# A nanobody against DNA-directed RNA polymerase subunit delta

The nanobody covered a mostly helical surface on the delta subunit of DNA-directed RNA polymerase from Bacillaceae, where hydrophobic side chains lay beside charged and polar ones. All structures and binding outcomes here were computed, not measured.

Target sequence: MSLRQLPKEELKEMSFIELAEQILEEKKQVTSFQDLLAEIGAILGLPKEETESKMIQFYTDLNIDGRFISLGDNTWGLRAWYPVDQIDEEVTHTVKTKRKKAKVVEEEEDFIDGGNCDVTDSL

Starting nanobody: QVQLVESVGGLVQPGDSLRLSCAASGPTNNIAQLAWFRQVPGKEREFVSHIVLDFYTKYADSVEGRFTISRDSAKRTVYLQMNTLAPEDTAAYYCAAAGPDVEASTRPETFGSWGQGTLVTVSS

Co-folded model of the target and the binder:
Amino acid sequence: MSLRQLPKEELKEMSFIELAEQILEEKKQVTSFQDLLAEIGAILGLPKEETESKMIQFYTDLNIDGRFISLGDNTWGLRAWYPVDQIDEEVTHTVKTKRKKAKVVEEEEDFIDGGNCDVTDSL
Amino acid sequence: QVQLVESVGGLVQPGDSLRLSCAASGPTNNIAQLAWFRQVPGKEREFVSHIVLDFYTKYADSVEGRFTISRDSAKRTVYLQMNTLAPEDTAAYYCAAAGPDVEASTRPETFGSWGQGTLVTVSS
């Protein structure tokens, strides 16, 4: 369902991050931060200055939300578009493919490693 | 505590160009926006330009098209390229920084770190 089909009252209840997810779902395409911000402002009918004042918080929210992934050049997509086995700990939200040489669990493994996590050798 | 140091000012002629720089040091990981303000004695500090999140730029109407703000994140330096200078641009120029915990803004009250200022004089 397109965002422009929703009543304005429902749109006003949506956060910037909720709108960003929906915009990306509809576009199905990597989108620049500025384009996301501008589309959100337009959907919400916000003045440009008010939309711009929120950019730092919106950027922070994108960086910490696991549904989103940064693809360089300040462009963003949904993590669901990239369901590969890769290291989930992206240092700077830059997509990076890394494989362990041996079939072993990662350094961030205090996670779901299952079983052998008590080995204090995890760095 | 972020420290800001403006490096250059000067006396120039109308029509000249001048580039200001401002070097940031200390806990610069906290910088989300960097700005230039200017002040003529007896008046409030006036917004000139800012750069937010290393990419978004905005300019005061009086300088748009003539001034360009840029940032070198690797060196934590912000620049102000001032072209086509006029006597009305004579002022003390201040570099300012704010962290990610404040909204993007053009108001001086939102900036928690300031340089000492550097004088630019455009002769009449």

Residues are numbered sequentially along each chain, not by an antibody scheme. At the start, the binder's A32 (CDR1), V52 and L53 (CDR2) gathered around target I56, while binder F55 lay against target F33, Q34 and N74. Binder K58 and E103 formed salt bridges with target E52 and K54, respectively. Each round altered the template, meaning the best design so far.

## 1. Y56F and V102A

With Y56F in CDR2 and V102A in CDR3, computed binding went up. Binder F56 lost the tyrosine's hydrogen bond to target E52 but still rested against E52 and M55, so the hydroxyl appeared dispensable. Binder residue 102 only grazed target I56, before and after. The pose shifted, and neither change could be credited alone. Both entered the template.

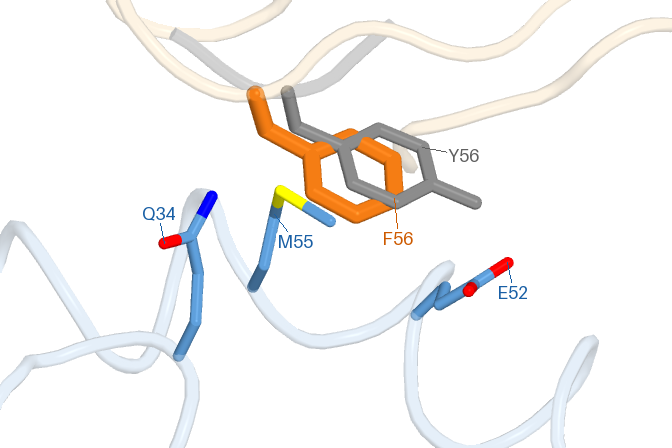
Y56F near target Q34, E52 and M55, with the old side chain gray, the new one orange and target residues blue. The close-ups each come from a single predicted structure, whose polar contacts are dashed; the text goes by what most predictions agree on, which may be fewer bonds.

## 2. A102L

A102L was predicted to be damaging and was dropped. Like alanine, the leucine merely brushed target I56, and the pose moved. The added bulk bought no packing, though the contacts did not explain the loss.

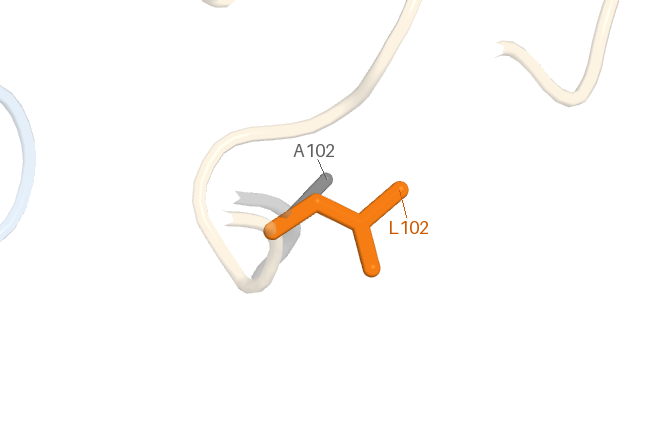
A102L, with the old binder laid onto the new pose and no target residue close enough to draw.

## 3. F56Y and A104P

The variant carrying F56Y and A104P was far inferior by the score. Binder Y56 regained its hydrogen bond to target E52. In CDR3, P104 still touched target S53 and I56 but lost alanine's backbone hydrogen bond to S53, plausibly because proline has no amide hydrogen to donate. The binder shifted and both salt bridges disappeared. Proline was the likelier culprit, although it was not tested alone. Neither change was kept.

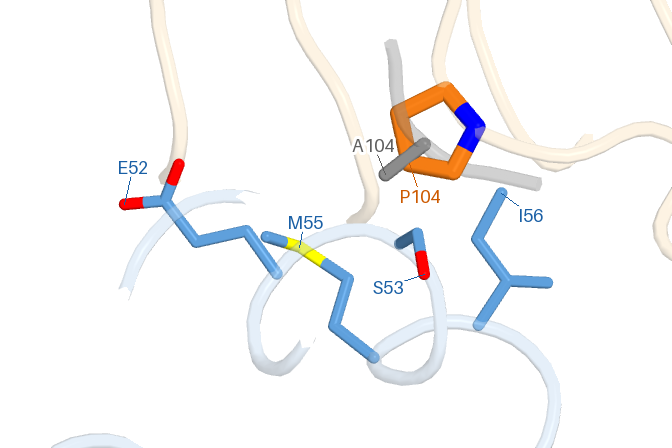
A104P beside target E52, S53, M55 and I56.

## 4. V52I and L53K

Together, V52I and L53K gave what was expected to be a much weaker binder, and the template stood. Binder I52 kept valine's contacts with target M55 and I56. Binder L53 had lain against target M55, I56 and Y59, whereas lysine retained only Y59. In the shifted pose, binder Q33 reached target I56 and binder F55 left target Q34. A charged side chain probably suited this hydrophobic patch poorly, though the larger isoleucine may have contributed.

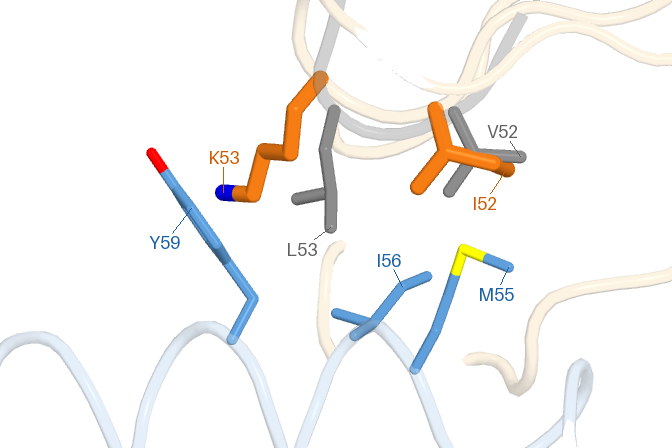
L53K and V52I with target M55, I56 and Y59.

## 5. F55H

F55H made the nanobody far less likely to bind, by the model, and was discarded. The phenylalanine had nestled against target F33, Q34, Y59 and N74, but histidine made only glancing contact with N74. Binder F56 also traded target E52 for F33. The smaller, more polar ring apparently could not replace that broad nonpolar packing.

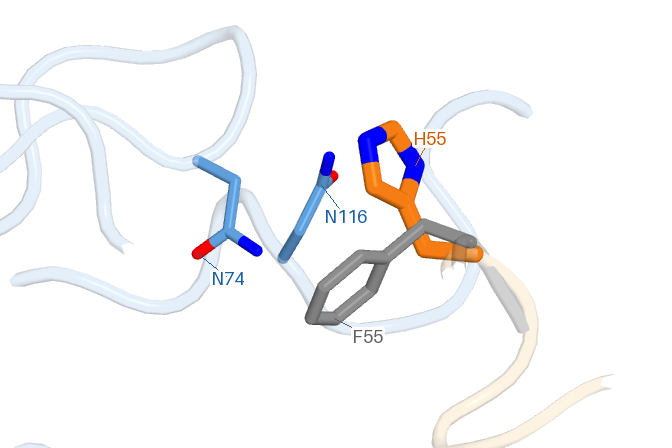
F55H near target N74 and N116, with the old binder laid onto the new pose.

## 6. P100L

In CDR3, P100L was predicted to be tolerated, with no clear gain. Proline had skimmed target I56, and leucine, in a shifted pose, skimmed I56 and T60. Neither packed firmly, which may explain the tie. The template kept proline.

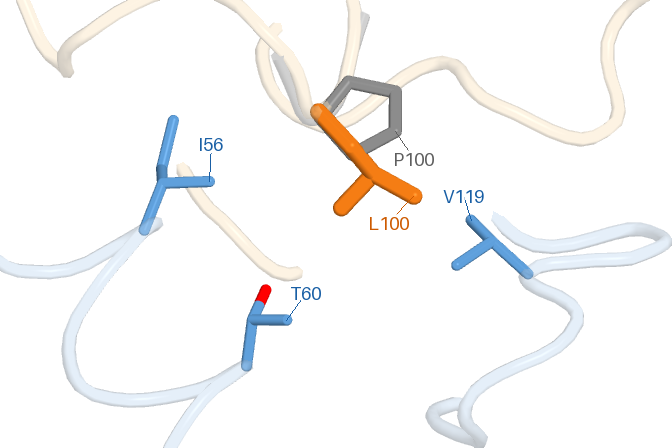
P100L near target I56, T60 and V119, with the old binder laid onto the new pose.

## 7. A102G

Computed binding stayed about level with A102G. Glycine remained at the fringe of target I56, as alanine had, suggesting that the methyl group contributed little. The change was not adopted.

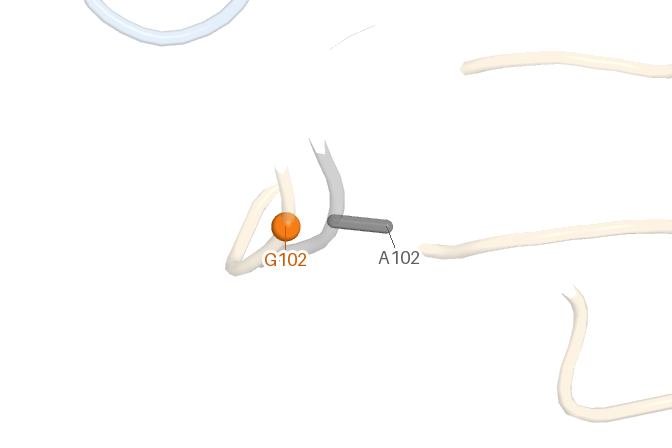
A102G, with no target residue near enough to be shown.

## 8. N30G

The CDR1 change N30G was about even with the template by the score. Neither asparagine nor glycine made lasting contact with the target, so there was presumably little to lose or gain. Binder N30 stayed.

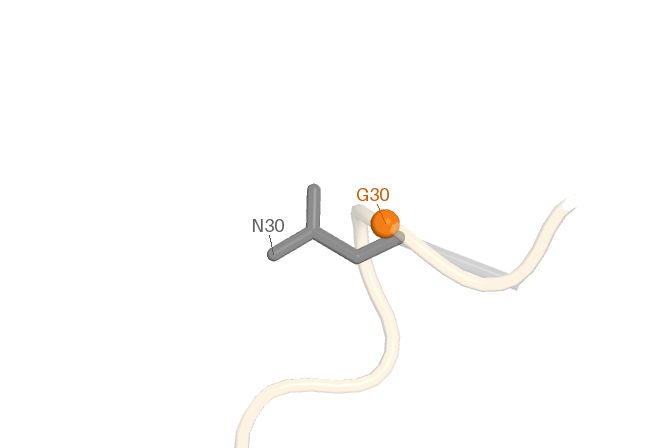
N30G, with no target residue within drawing range.

## 9. V52A and F56Q

V52A combined with F56Q was predicted to be severely damaging. In the template, binder V52 had pressed on target M55 and I56, and binder F56 on target E52 and M55. The variant could not be placed reliably, so its contacts were unknown. Shrinking one side chain and making the other polar may have removed too much hydrophobic cover from target M55. Both changes were rejected.

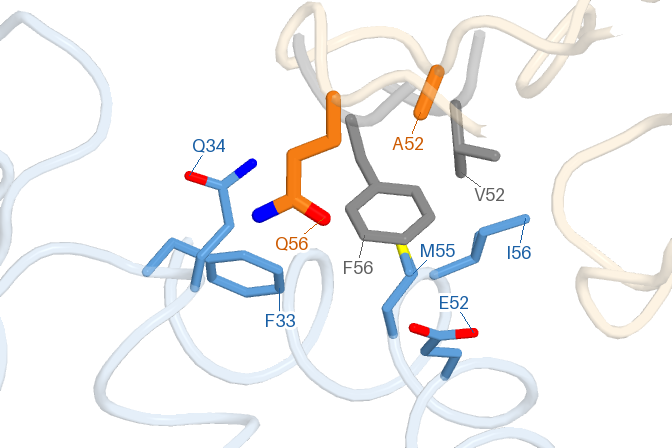
F56Q and V52A, with the variant laid onto the earlier design's pose beside target F33, Q34, E52, M55 and I56.

## 10. K58Y

With K58Y in CDR2, computed binding went down, so lysine was retained. Its salt bridge to target E52 gave way to faint tyrosine contacts with E52 and M55. As the pose moved, binder F55 lost target F33 and Q34, binder F56 swapped target E52 for F33, and binder Q33 met target I56. The charge pair may have helped hold CDR2 in register.

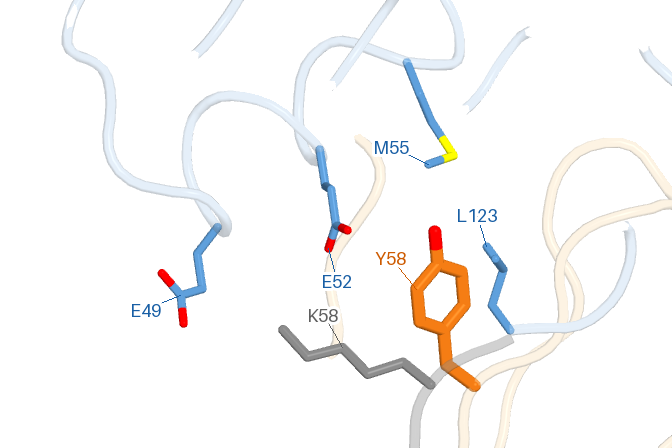
K58Y with target E49, E52, M55 and L123.

## 11. F55Y and K58R

The pairing of F55Y and K58R was expected to be a weaker binder and was set aside. Binder R58 preserved the salt bridge to target E52. Binder Y55 hydrogen-bonded to target Q34 and lay against it, but in the altered pose it no longer packed against target F33, Y59 or N74. One polar bond seemed a poor trade for that packing, although an effect of arginine could not be excluded.

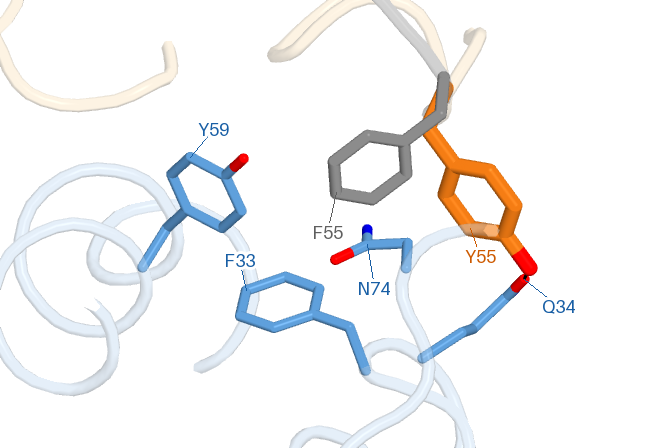
F55Y among target F33, Q34, Y59 and N74.

## 12. F55L and K58D

F55L with K58D was much less likely to bind, by the model. Binder L55 held target F33 and N74 but gave up Q34 and Y59. Binder D58 put a negative charge beside target E52, probably turning attraction into repulsion. Binder F56 left E52 for target Q34 and L37, and binder A104 gained target M55. Either change could have driven the decline, and neither was carried forward.

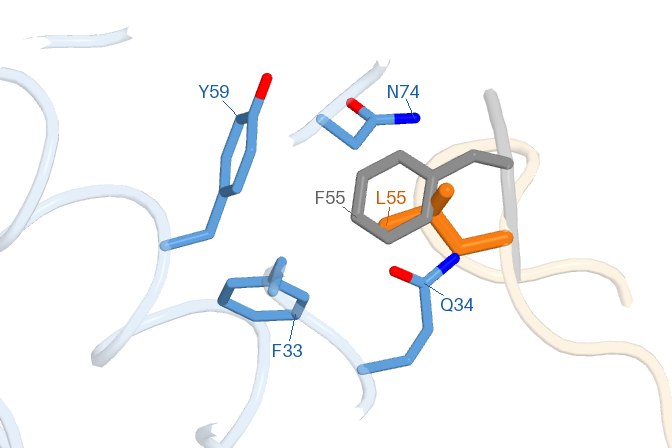
F55L alongside target F33, Q34, Y59 and N74.

## 13. P100Y

P100Y was predicted to be advantageous. Where proline had only skimmed target I56, tyrosine packed against it. The broad ring probably covered hydrophobic surface that both proline and leucine had left open. Binder Y100 became part of the template.

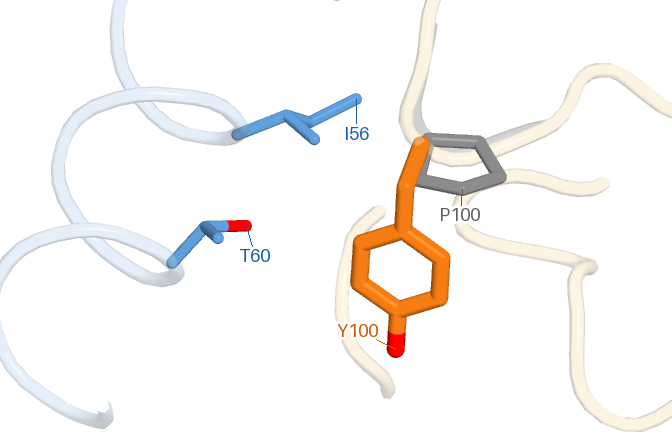
P100Y next to target I56 and T60.

## 14. L53Y and A102F

Computed binding fell sharply with L53Y and A102F, and the template was unchanged. Binder Y53 hydrogen-bonded to the backbone of target I56 and contacted target I56, Y59 and V119, but lost leucine's contact with M55. Binder F102 still only brushed target I56, and the pose shifted. Either ring may have been too bulky, since leucine at binder position 102 had already been unfavorable.

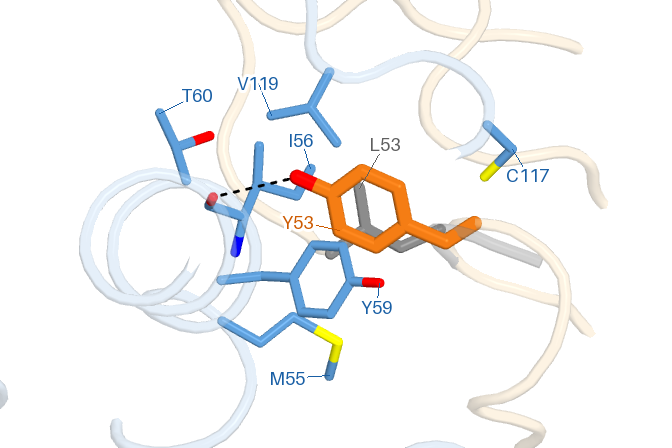
L53Y near target M55, I56, Y59, T60, C117 and V119, with the old binder laid onto the new pose.

## 15. A102V and E109S

The CDR3 changes A102V and E109S were predicted to be tolerated but brought no clear benefit, and were not kept. Binder V102 grazed target I56 as alanine had, and binder residue 109 had no persistent target contact in either form. The tie hinted that Y56F mattered more than V102A in round 1, though the accompanying changes left this uncertain.

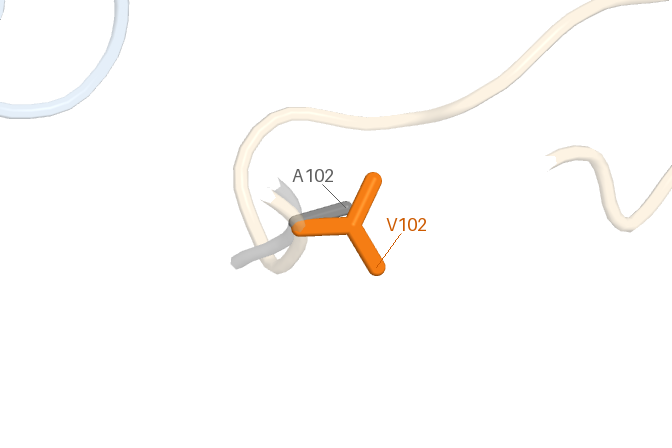
A102V, with no target residue close enough to appear.

## 16. Y100R and A104Y

Y100R together with A104Y was far inferior by the score, and both were dropped. Binder R100 exchanged firm packing on target I56 for light touches on I56, Y59 and T60. Binder Y104 spread over target E52, S53, M55 and I56 but lost the backbone hydrogen bond to S53. Binder Q33 gained target I56, while binder V52 lost target M55 and binder F56 lost target E52. The large ring may have crowded CDR2, but its effect could not be separated from that of arginine.

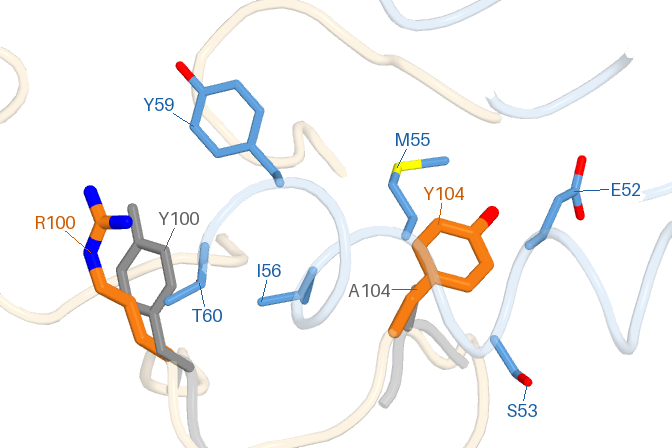
A104Y and Y100R with target E52, S53, M55, I56, Y59 and T60.

## What the predictions favored

The best design came from round 13 and carried Y56F, P100Y and V102A. It was expected to be a stronger binder than the starting nanobody, and its interface was modelled with moderate confidence.

Final nanobody: QVQLVESVGGLVQPGDSLRLSCAASGPTNNIAQLAWFRQVPGKEREFVSHIVLDFFTKYADSVEGRFTISRDSAKRTVYLQMNTLAPEDTAAYYCAAAGYDAEASTRPETFGSWGQGTLVTVSS

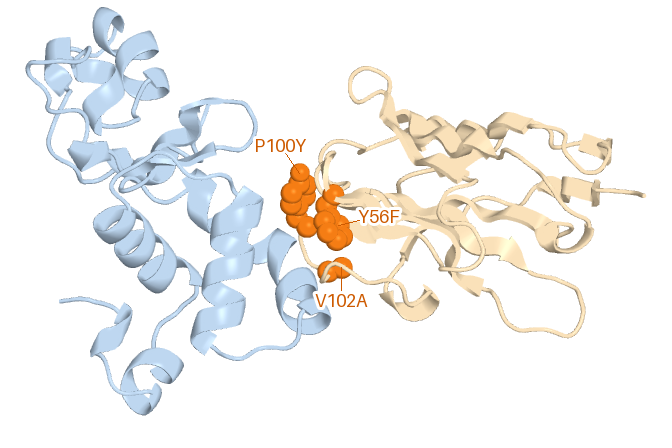
The final complex, with the target pale blue, the binder pale orange and side chains that differ from the start as orange spheres.

The predictions favored nonpolar cover over target M55 and I56, supplied by binder A32, V52, L53, F56, A104 and the ring of Y100. At binder position 55, facing target F33, Q34 and N74, they preferred phenylalanine. Around this core, they favored a positive residue at binder position 58 opposite target E52, and a small residue at 104 able to keep the backbone hydrogen bond to target S53. Binder E103 paired with target K54 but was never varied. Binder positions 30 and 109 appeared permissive, and 102 accepted glycine, alanine or valine.

On the binder, the predictions argued against histidine at 55, loss of the positive charge at 58 and large residues at 102. Less certainly, because the changes came in pairs, they also argued against lysine or tyrosine at 53, proline or tyrosine at 104, and stripping hydrophobic bulk from 52 and 56 together.